Client: The target is the UPF0102 protein SAMN02745136_00278 from Bacillota, or possibly one domain of it: MYNKRTIGSEKEQKAAAYLTSAGYRILAANFFTRSGEIDLIAREGEVLVFIEVKYRKDLQSGSPLEAVDSRKIRNICKAARYYMYINHIPEDTPCRFDAVGIVEEEITLIRNAFDAQF

My starting minibinder has 86 residues: MDLEKLLKKVKNEEELKKLLSDILLNDESHKSVFREQVAFQGGRKEEDVSDEELAEDLEEFKKKYDMEKLKFFLRNINEFVERKEQ

Co-folded model of the target and the binder:
Amino acid sequence: MYNKRTIGSEKEQKAAAYLTSAGYRILAANFFTRSGEIDLIAREGEVLVFIEVKYRKDLQSGSPLEAVDSRKIRNICKAARYYMYINHIPEDTPCRFDAVGIVEEEITLIRNAFDAQF
Amino acid sequence: MDLEKLLKKVKNEEELKKLLSDILLNDESHKSVFREQVAFQGGRKEEDVSDEELAEDLEEFKKKYDMEKLKFFLRNINEFVERKEQ
Repeated sequence: MYNKRTIGSEKEQKAAAYLTSAGYRILAANFFTRSGEIDLIAREGEVLVFIEVKYRKDLQSGSPLEAVDSRKIRNICKAARYYMYINHIPEDTPCRFDAVGIVEEEITLIRNAFDAQF
Repeated sequence: MDLEKLLKKVKNEEELKKLLSDILLNDESHKSVFREQVAFQGGRKEEDVSDEELAEDLEEFKKKYDMEKLKFFLRNINEFVERKEQ
């Protein structure tokens, strides 16, 4: 299901490569729906991971929650629910929301960057 | 459908919006997937989403997003259509 032609920005491509090297298996990129979008979708082991790719403005931003506002979280969750529905993924599948921050050429992975709102 | 061939011919936003309407409202397979998505994300049954509602929803969607996002949206729907027709 992964289609490299759907990876748009250079930053998303760098994030996908980084995640692959970290043991993630990329399932989809730029999953865009009527009510929301997800930058990258992957598996880490049995866990289905929805990933937001962000450019960080400074290293002192702190909390992952401060990096993703509540409207963005709701939109990501709407898209995640649709992804699971259309791909027939059980609702009890272990899921997680990660963030990949990019500051210039430095990449930071934040596991469990925000909570699901299912 | 060979969507990438069609997208290469698109020269501007107006042509892309026309292509979206042609595919999502007139091609049976793509319209079916679009209706399913509208219904699911709206908490409704597919049978309760009329063709007129689909057209209105698409017009609102076109106003919100730039060309690149509209292309990704169409590509995503086309991918699911191709999976169903395999």

Where do they meet?

Consultant: Mainly along the target loop from N30 to E37, which includes aromatic F31 and F32 and positively charged R34, and on a helix bearing Y82, Y85 and I86. The binder faces them with helices 3, 4 and 5. All structures and binding effects here are computed estimates, untested by experiment.

Client: Each step modifies the parent sequence, meaning the best binder so far. What about N to M at position 76 and E to L at position 79, in helix 5?

Consultant: The calculation strongly disfavors the pair. M76 still rests against target F31 but loses asparagine's hydrogen bond to the F32 backbone. Binder E79 only grazes target M1 and L79 has no lasting contact, so the missing bond is the likelier cause.

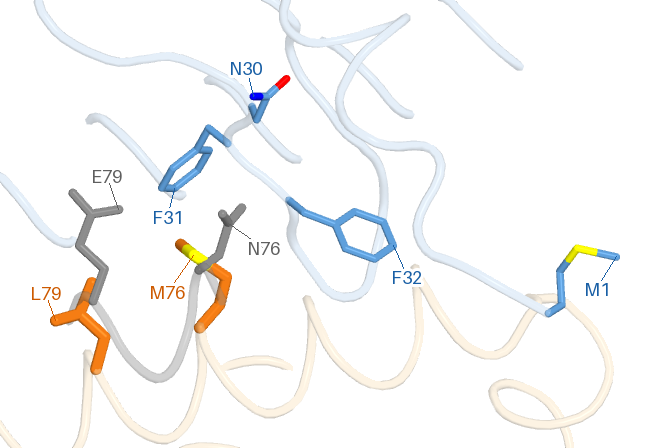
Substitutions N to M at position 76 and E to L at position 79, with old side chains gray, new ones orange, and target M1, F31 and F32 blue. Throughout, dashed lines are the polar contacts of just the one model drawn; the text follows the consensus of the predictions, so the two can differ.

Client: And F to Y at position 34 with G to D at position 42, in helix 3?

Consultant: That variant is predicted to bind better and becomes the parent sequence. Where glycine has no stable contact, D42 forms a salt bridge with target R34. Binder Y34 only brushes that arginine, which F34 packs against. The new charge pair plausibly explains the gain, though neither substitution appears alone.

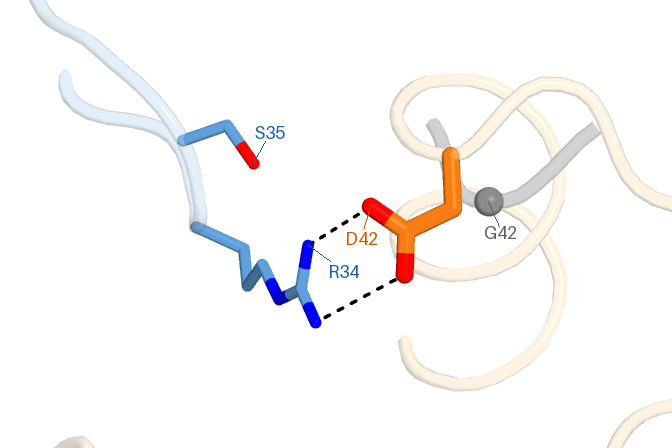
G to D at position 42, beside target R34 and S35.

Client: How about D to Q at position 42 with D to W at position 57, in helix 4?

Consultant: The modelled interaction gets much weaker. Both aspartates lose their salt bridges to target R34. W57 lies against the arginine and binder E60 picks up a bridge to it, but apparently these cannot compensate.

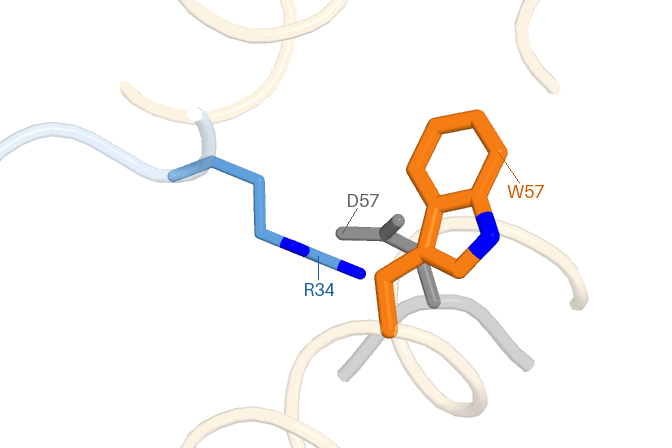
D to W at position 57, with target R34.

Client: What of Q to I at position 37, in helix 3, with K to E at position 69, in helix 5?

Consultant: Predicted binding is far worse. Isoleucine still touches target R34 and Y82, but its nonpolar side chain cannot make glutamine's hydrogen bond to the R34 backbone. Either residue at binder position 69 contacts target F32, so suspicion falls on I37.

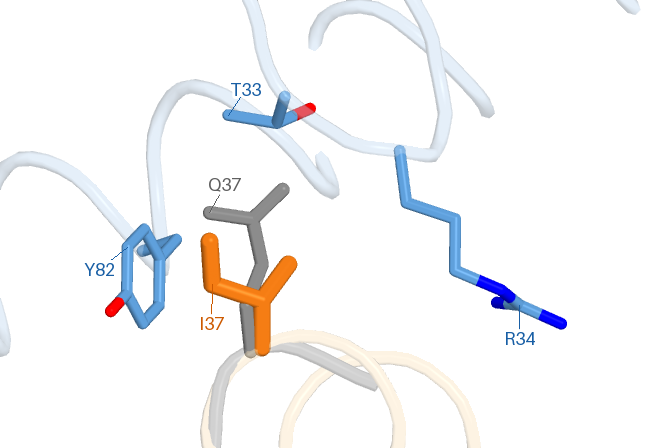
Q to I at position 37, among target T33, R34 and Y82.

Client: Suppose helix 3 takes F to G at position 40 and D to W at position 42.

Consultant: This is predicted to be very harmful, and no reliable bound arrangement emerges. In the parent sequence, F40 covers target R81, Y82 and Y85 while D42 pairs with target R34. Removing both the ring and the charge probably undermines both patches.

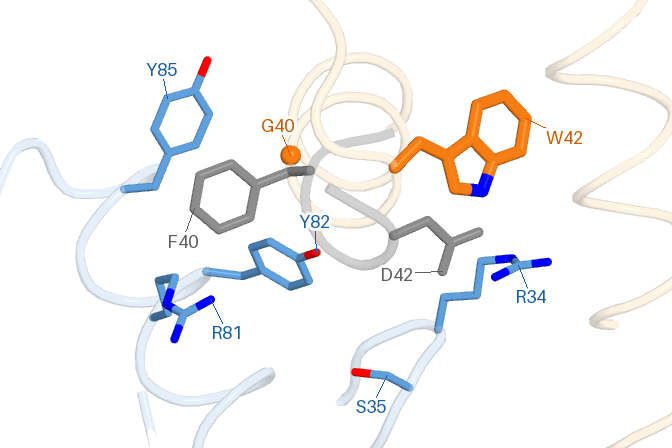
F to G at position 40 and D to W at position 42, with target R34, R81, Y82 and Y85.

Client: What about Q to E at position 41, in helix 3, and F to Y at position 80, in helix 5?

Consultant: They are predicted to be harmless but bring no gain, so the parent sequence stays. E41 keeps hydrogen bonds to target T33 and S35, and trades a bond to the R34 backbone for a salt bridge with that residue. Either ring at binder position 80 meets target I86.

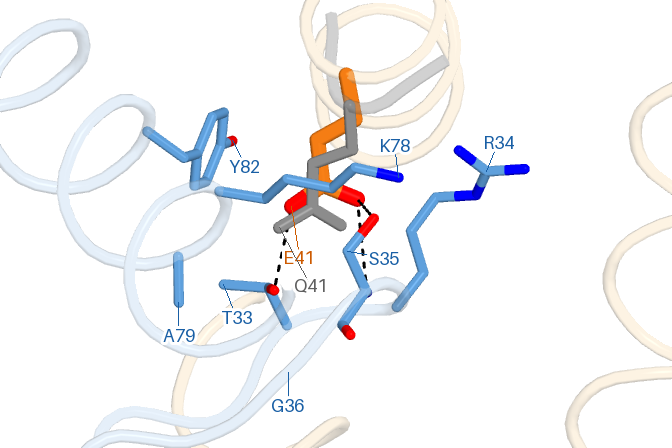
Q to E at position 41, near target T33, R34 and S35.

Client: And D to E at position 57 with K to E at position 69?

Consultant: The calculation favors this step, and both substitutions carry forward. E57 keeps the salt bridge to target R34, and E69 stays against target F32. A longer acid may reach the arginine more comfortably, but these similar contacts leave the cause open. The result also supports blaming I37 earlier.

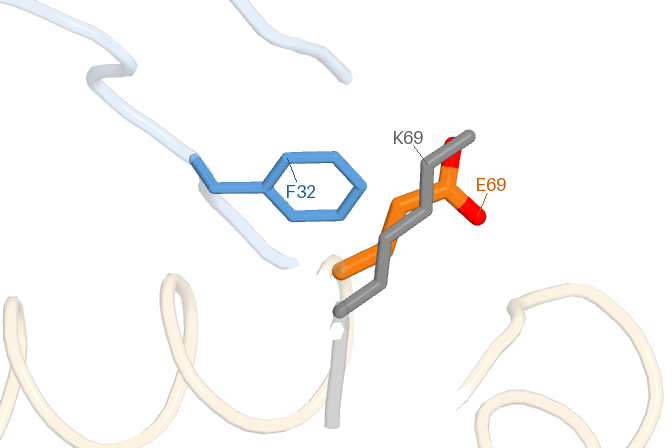
K to E at position 69, beside target F32.

Client: How do Q to N at position 37 and Q to Y at position 41 fare?

Consultant: They are heavily disfavored by the calculation, with the binder's placement uncertain. The two glutamines hydrogen bond to target T33, S35 and the backbone of R34 and K78. Asparagine may be too short, and tyrosine too bulky, to reproduce that network.

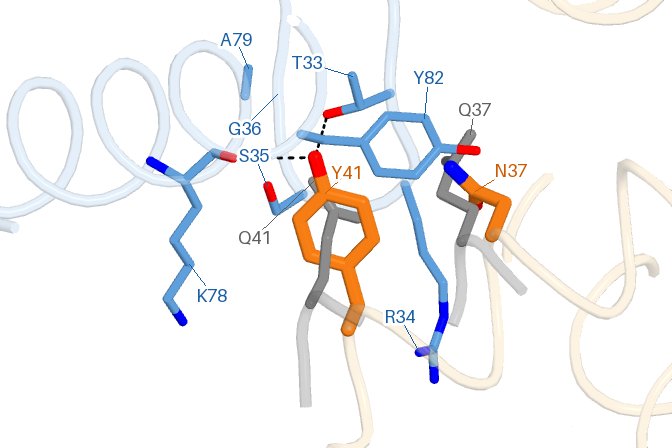
Q to N at position 37 and Q to Y at position 41, with target T33, R34, S35 and Y82.

Client: What about Q to M at position 37 and Q to F at position 41?

Consultant: This variant is predicted to bind much more weakly. Both new side chains nestle against target T33, R34 and Y82, yet the glutamines' hydrogen bonds are gone. Hydrophobic contact seems a poor replacement along a loop with exposed polar groups.

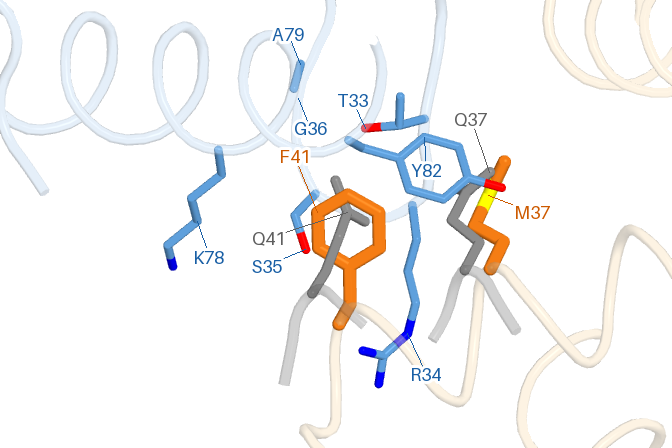
Q to M at position 37 and Q to F at position 41, amid target T33, R34, K78 and Y82.

Client: Next, E to L at position 36, in helix 3, with E to F at position 69?

Consultant: Modelled binding is far worse, without a dependable structure of the complex. Leucine cannot supply binder E36's hydrogen bond to target Y85, and a ring at position 69 might crowd target F32. Either could be responsible.

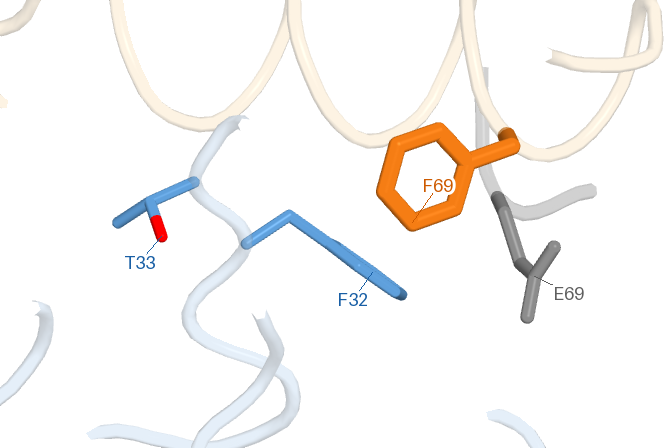
E to F at position 69, near target F32 and T33.

Client: And Q to E at position 41, now with E to K at position 68, in helix 5?

Consultant: The pair is predicted to be very harmful. E41 makes the same contacts as in its earlier, neutral appearance, and neither residue at position 68 steadily touches the target. The contacts do not explain the difference; both the accompanying substitution and the parent sequence have changed.

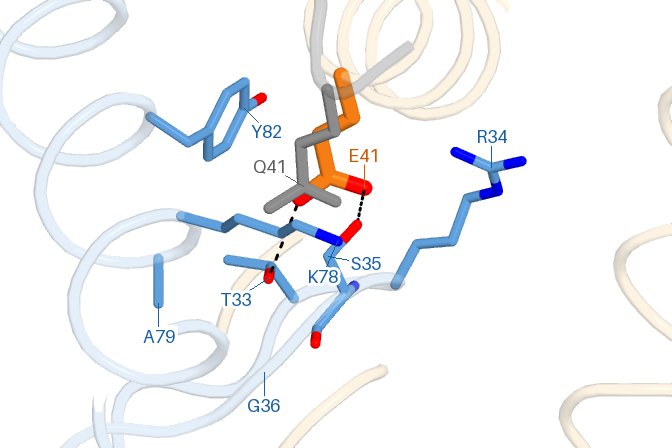
Q to E at position 41, with target T33, R34, S35 and K78.

Client: What happens with F to V at position 61, in helix 4, and F to R at position 80?

Consultant: The modelled interaction gets stronger, making this the parent sequence. V61 still meets target R34, while R80 keeps contact with target I86 but not F31. Binder Y65 gains a hydrogen bond to the target T33 backbone, and binder E36 switches its bond from target Y85 to Y82. Removing the rings may let the interface settle differently, though neither substitution can take sole credit.

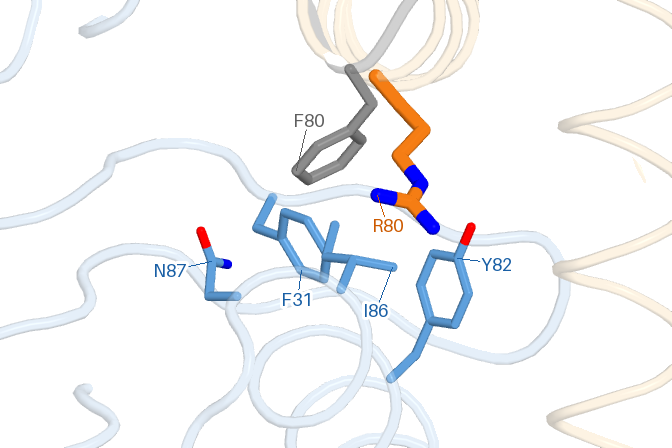
F to R at position 80, near target F31, I86 and N87.

Client: How about Q to E at position 37 with N to S at position 76?

Consultant: That is predicted to bind worse. Both keep their hydrogen bonds to the target backbone, but the smaller S76 loses contact with target F31. That loss, or the cost of partly burying a charge at binder position 37, could account for it.

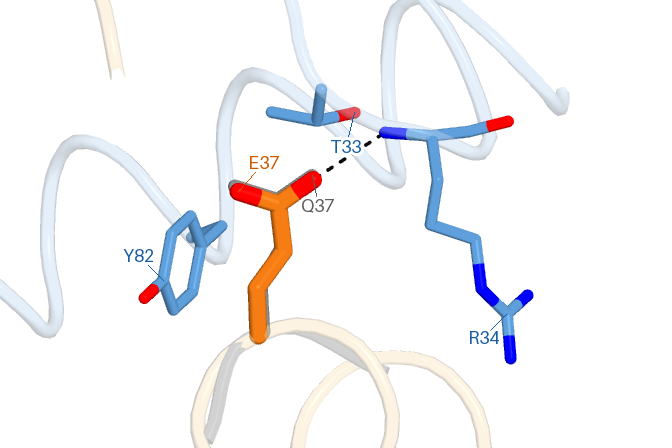
Q to E at position 37, beside target T33, R34 and Y82.

Client: And E to Y at position 69 with N to L at position 76?

Consultant: The calculation strongly disfavors them. Y69 adds hydrogen bonds to the backbone of target T33 and G36, but L76 loses the one to target F32. The binder also shifts, and its Y65 lets go of target F32, T33 and E37. As with methionine, a nonpolar residue at position 76 accompanies a large loss.

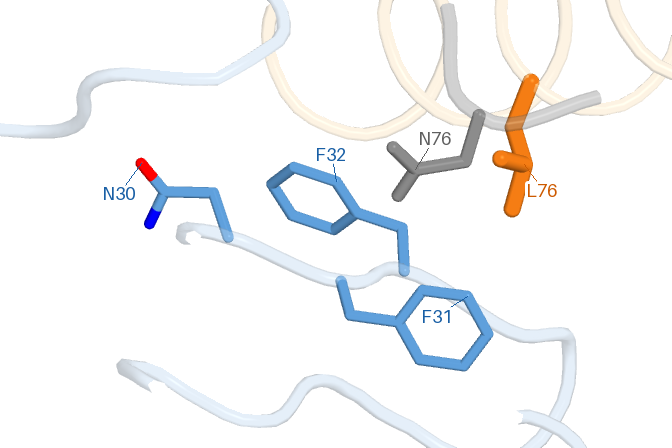
N to L at position 76, with target N30, F31 and F32.

Client: What about D to L at position 42 and K to Y at position 64, in helix 4?

Consultant: Binding is predicted to be much weaker, and the binder has no trustworthy placement. Leucine cannot form D42's salt bridge to target R34. Binder K64 only skims the target loop, though a rigid ring there might get in the way.

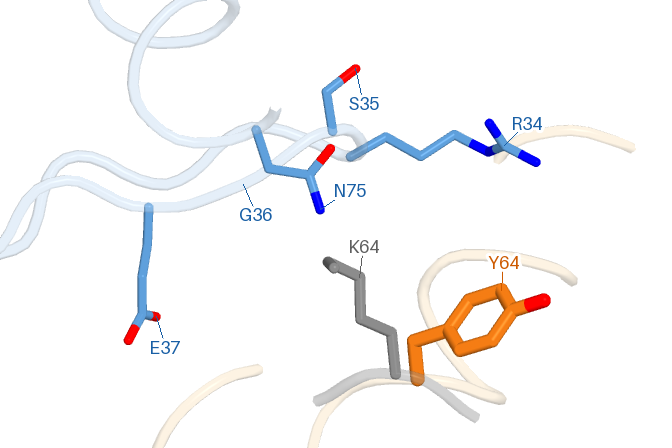
K to Y at position 64, near target R34, S35, E37 and N75.

Client: Then F to L at position 40 with Q to R at position 41?

Consultant: This step is sharply disfavored by the calculation, leaving the new contacts uncertain. Leucine offers less surface than binder F40 to target Y82 and Y85, and arginine is probably too long for glutamine's place beside target T33 and S35.

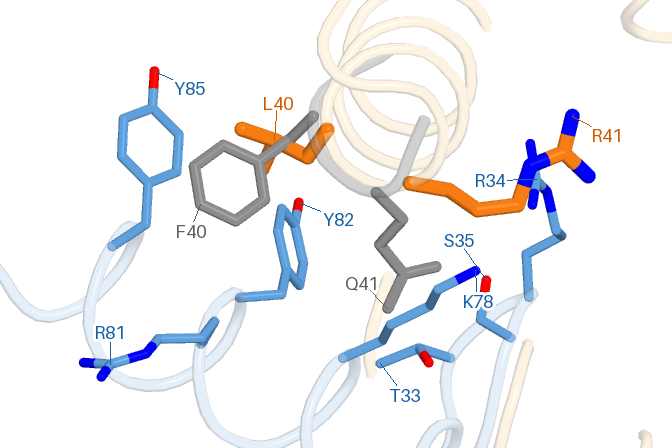
F to L at position 40 and Q to R at position 41, overlaid on the parent's pose with target T33, S35, Y82 and Y85.

Client: What of E to M at position 57 and F to R at position 73, in helix 5?

Consultant: They are predicted to be very harmful, with no convincing complex. Methionine removes an acid that pairs with target R34. Binder F73 lies across target F32, T33 and R34, so arginine there could bring two positive charges together.

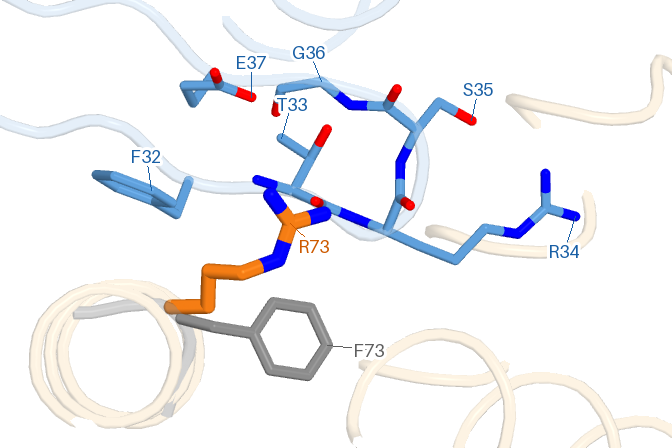
F to R at position 73, superimposed on the parent's pose with target F32, T33 and R34.

Client: And Q to A at position 37 with R to K at position 80?

Consultant: Predicted binding is far worse, and the bound geometry is unresolved. Alanine lacks the amide that binder Q37 offers the target R34 backbone. Lysine near target I86 looks the milder change, although the two are not separated.

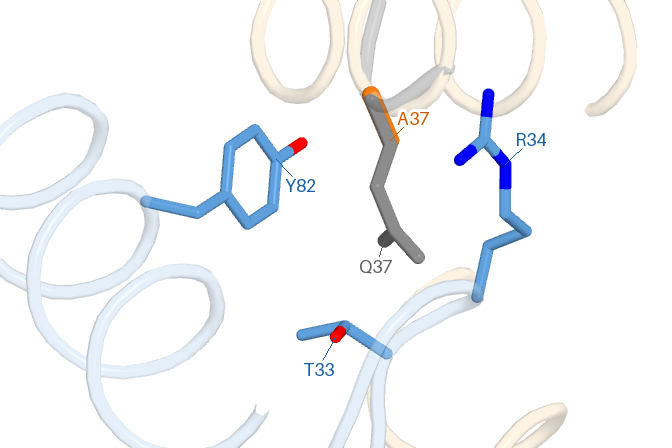
Q to A at position 37, placed on the parent's pose with target T33, R34 and Y82.

Client: How about Y to D at position 65, in the loop before helix 5, with F to N at position 72?

Consultant: The modelled interaction gets weaker. D65 loses tyrosine's contact with target F32 and its hydrogen bonds to T33, G36 and E37. Binder N72 still touches target F32 but no longer T6, G8 or N30. Both replacements seem too small to span this surface.

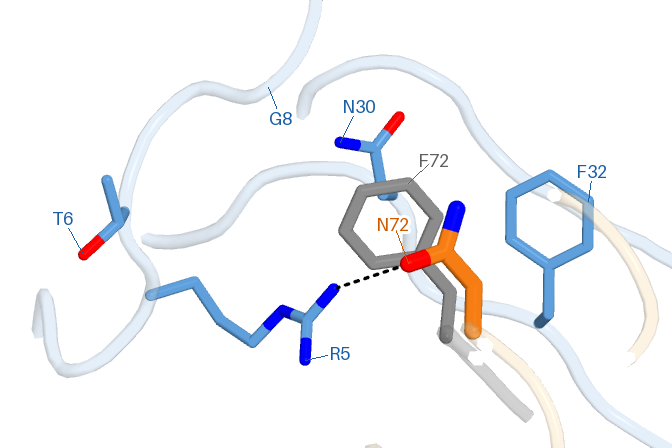
F to N at position 72, among target T6, G8, N30 and F32.

Client: Which sequence comes out best overall?

Consultant: The one carrying Y34, D42, E57, V61, E69 and R80, which is predicted to bind far more tightly than the start: MDLEKLLKKVKNEEELKKLLSDILLNDESHKSVYREQVAFQDGRKEEDVSDEELAEELEEVKKKYDMEELKFFLRNINERVERKEQ

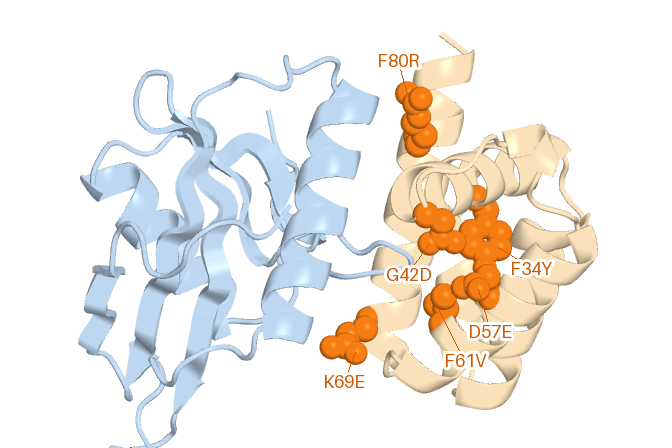
The whole complex, with the target pale blue, the binder pale orange and side chains that differ from the start as orange spheres.

Client: So what does this target want from a binder?

Consultant: The predictions favor acids at binder positions 42 and 57, both paired with target R34. They also favor amides that hydrogen bond to the target loop's backbone: glutamine at 37 and 41, and asparagine at 76. Around these, binder E36 and F40 meet target Y82 and Y85, while the rings of binder Y65, F72 and F73 gather around target F32. Positions 61 and 80 need not be aromatic.

Since the substitutions come in pairs, individual roles remain inferences. Still, the predictions argue against removing the acids beside target R34, shrinking the rings at 40, 65 and 72, putting a positive charge at 73, or exchanging the amides for hydrophobic side chains, even ones that touch more of the target.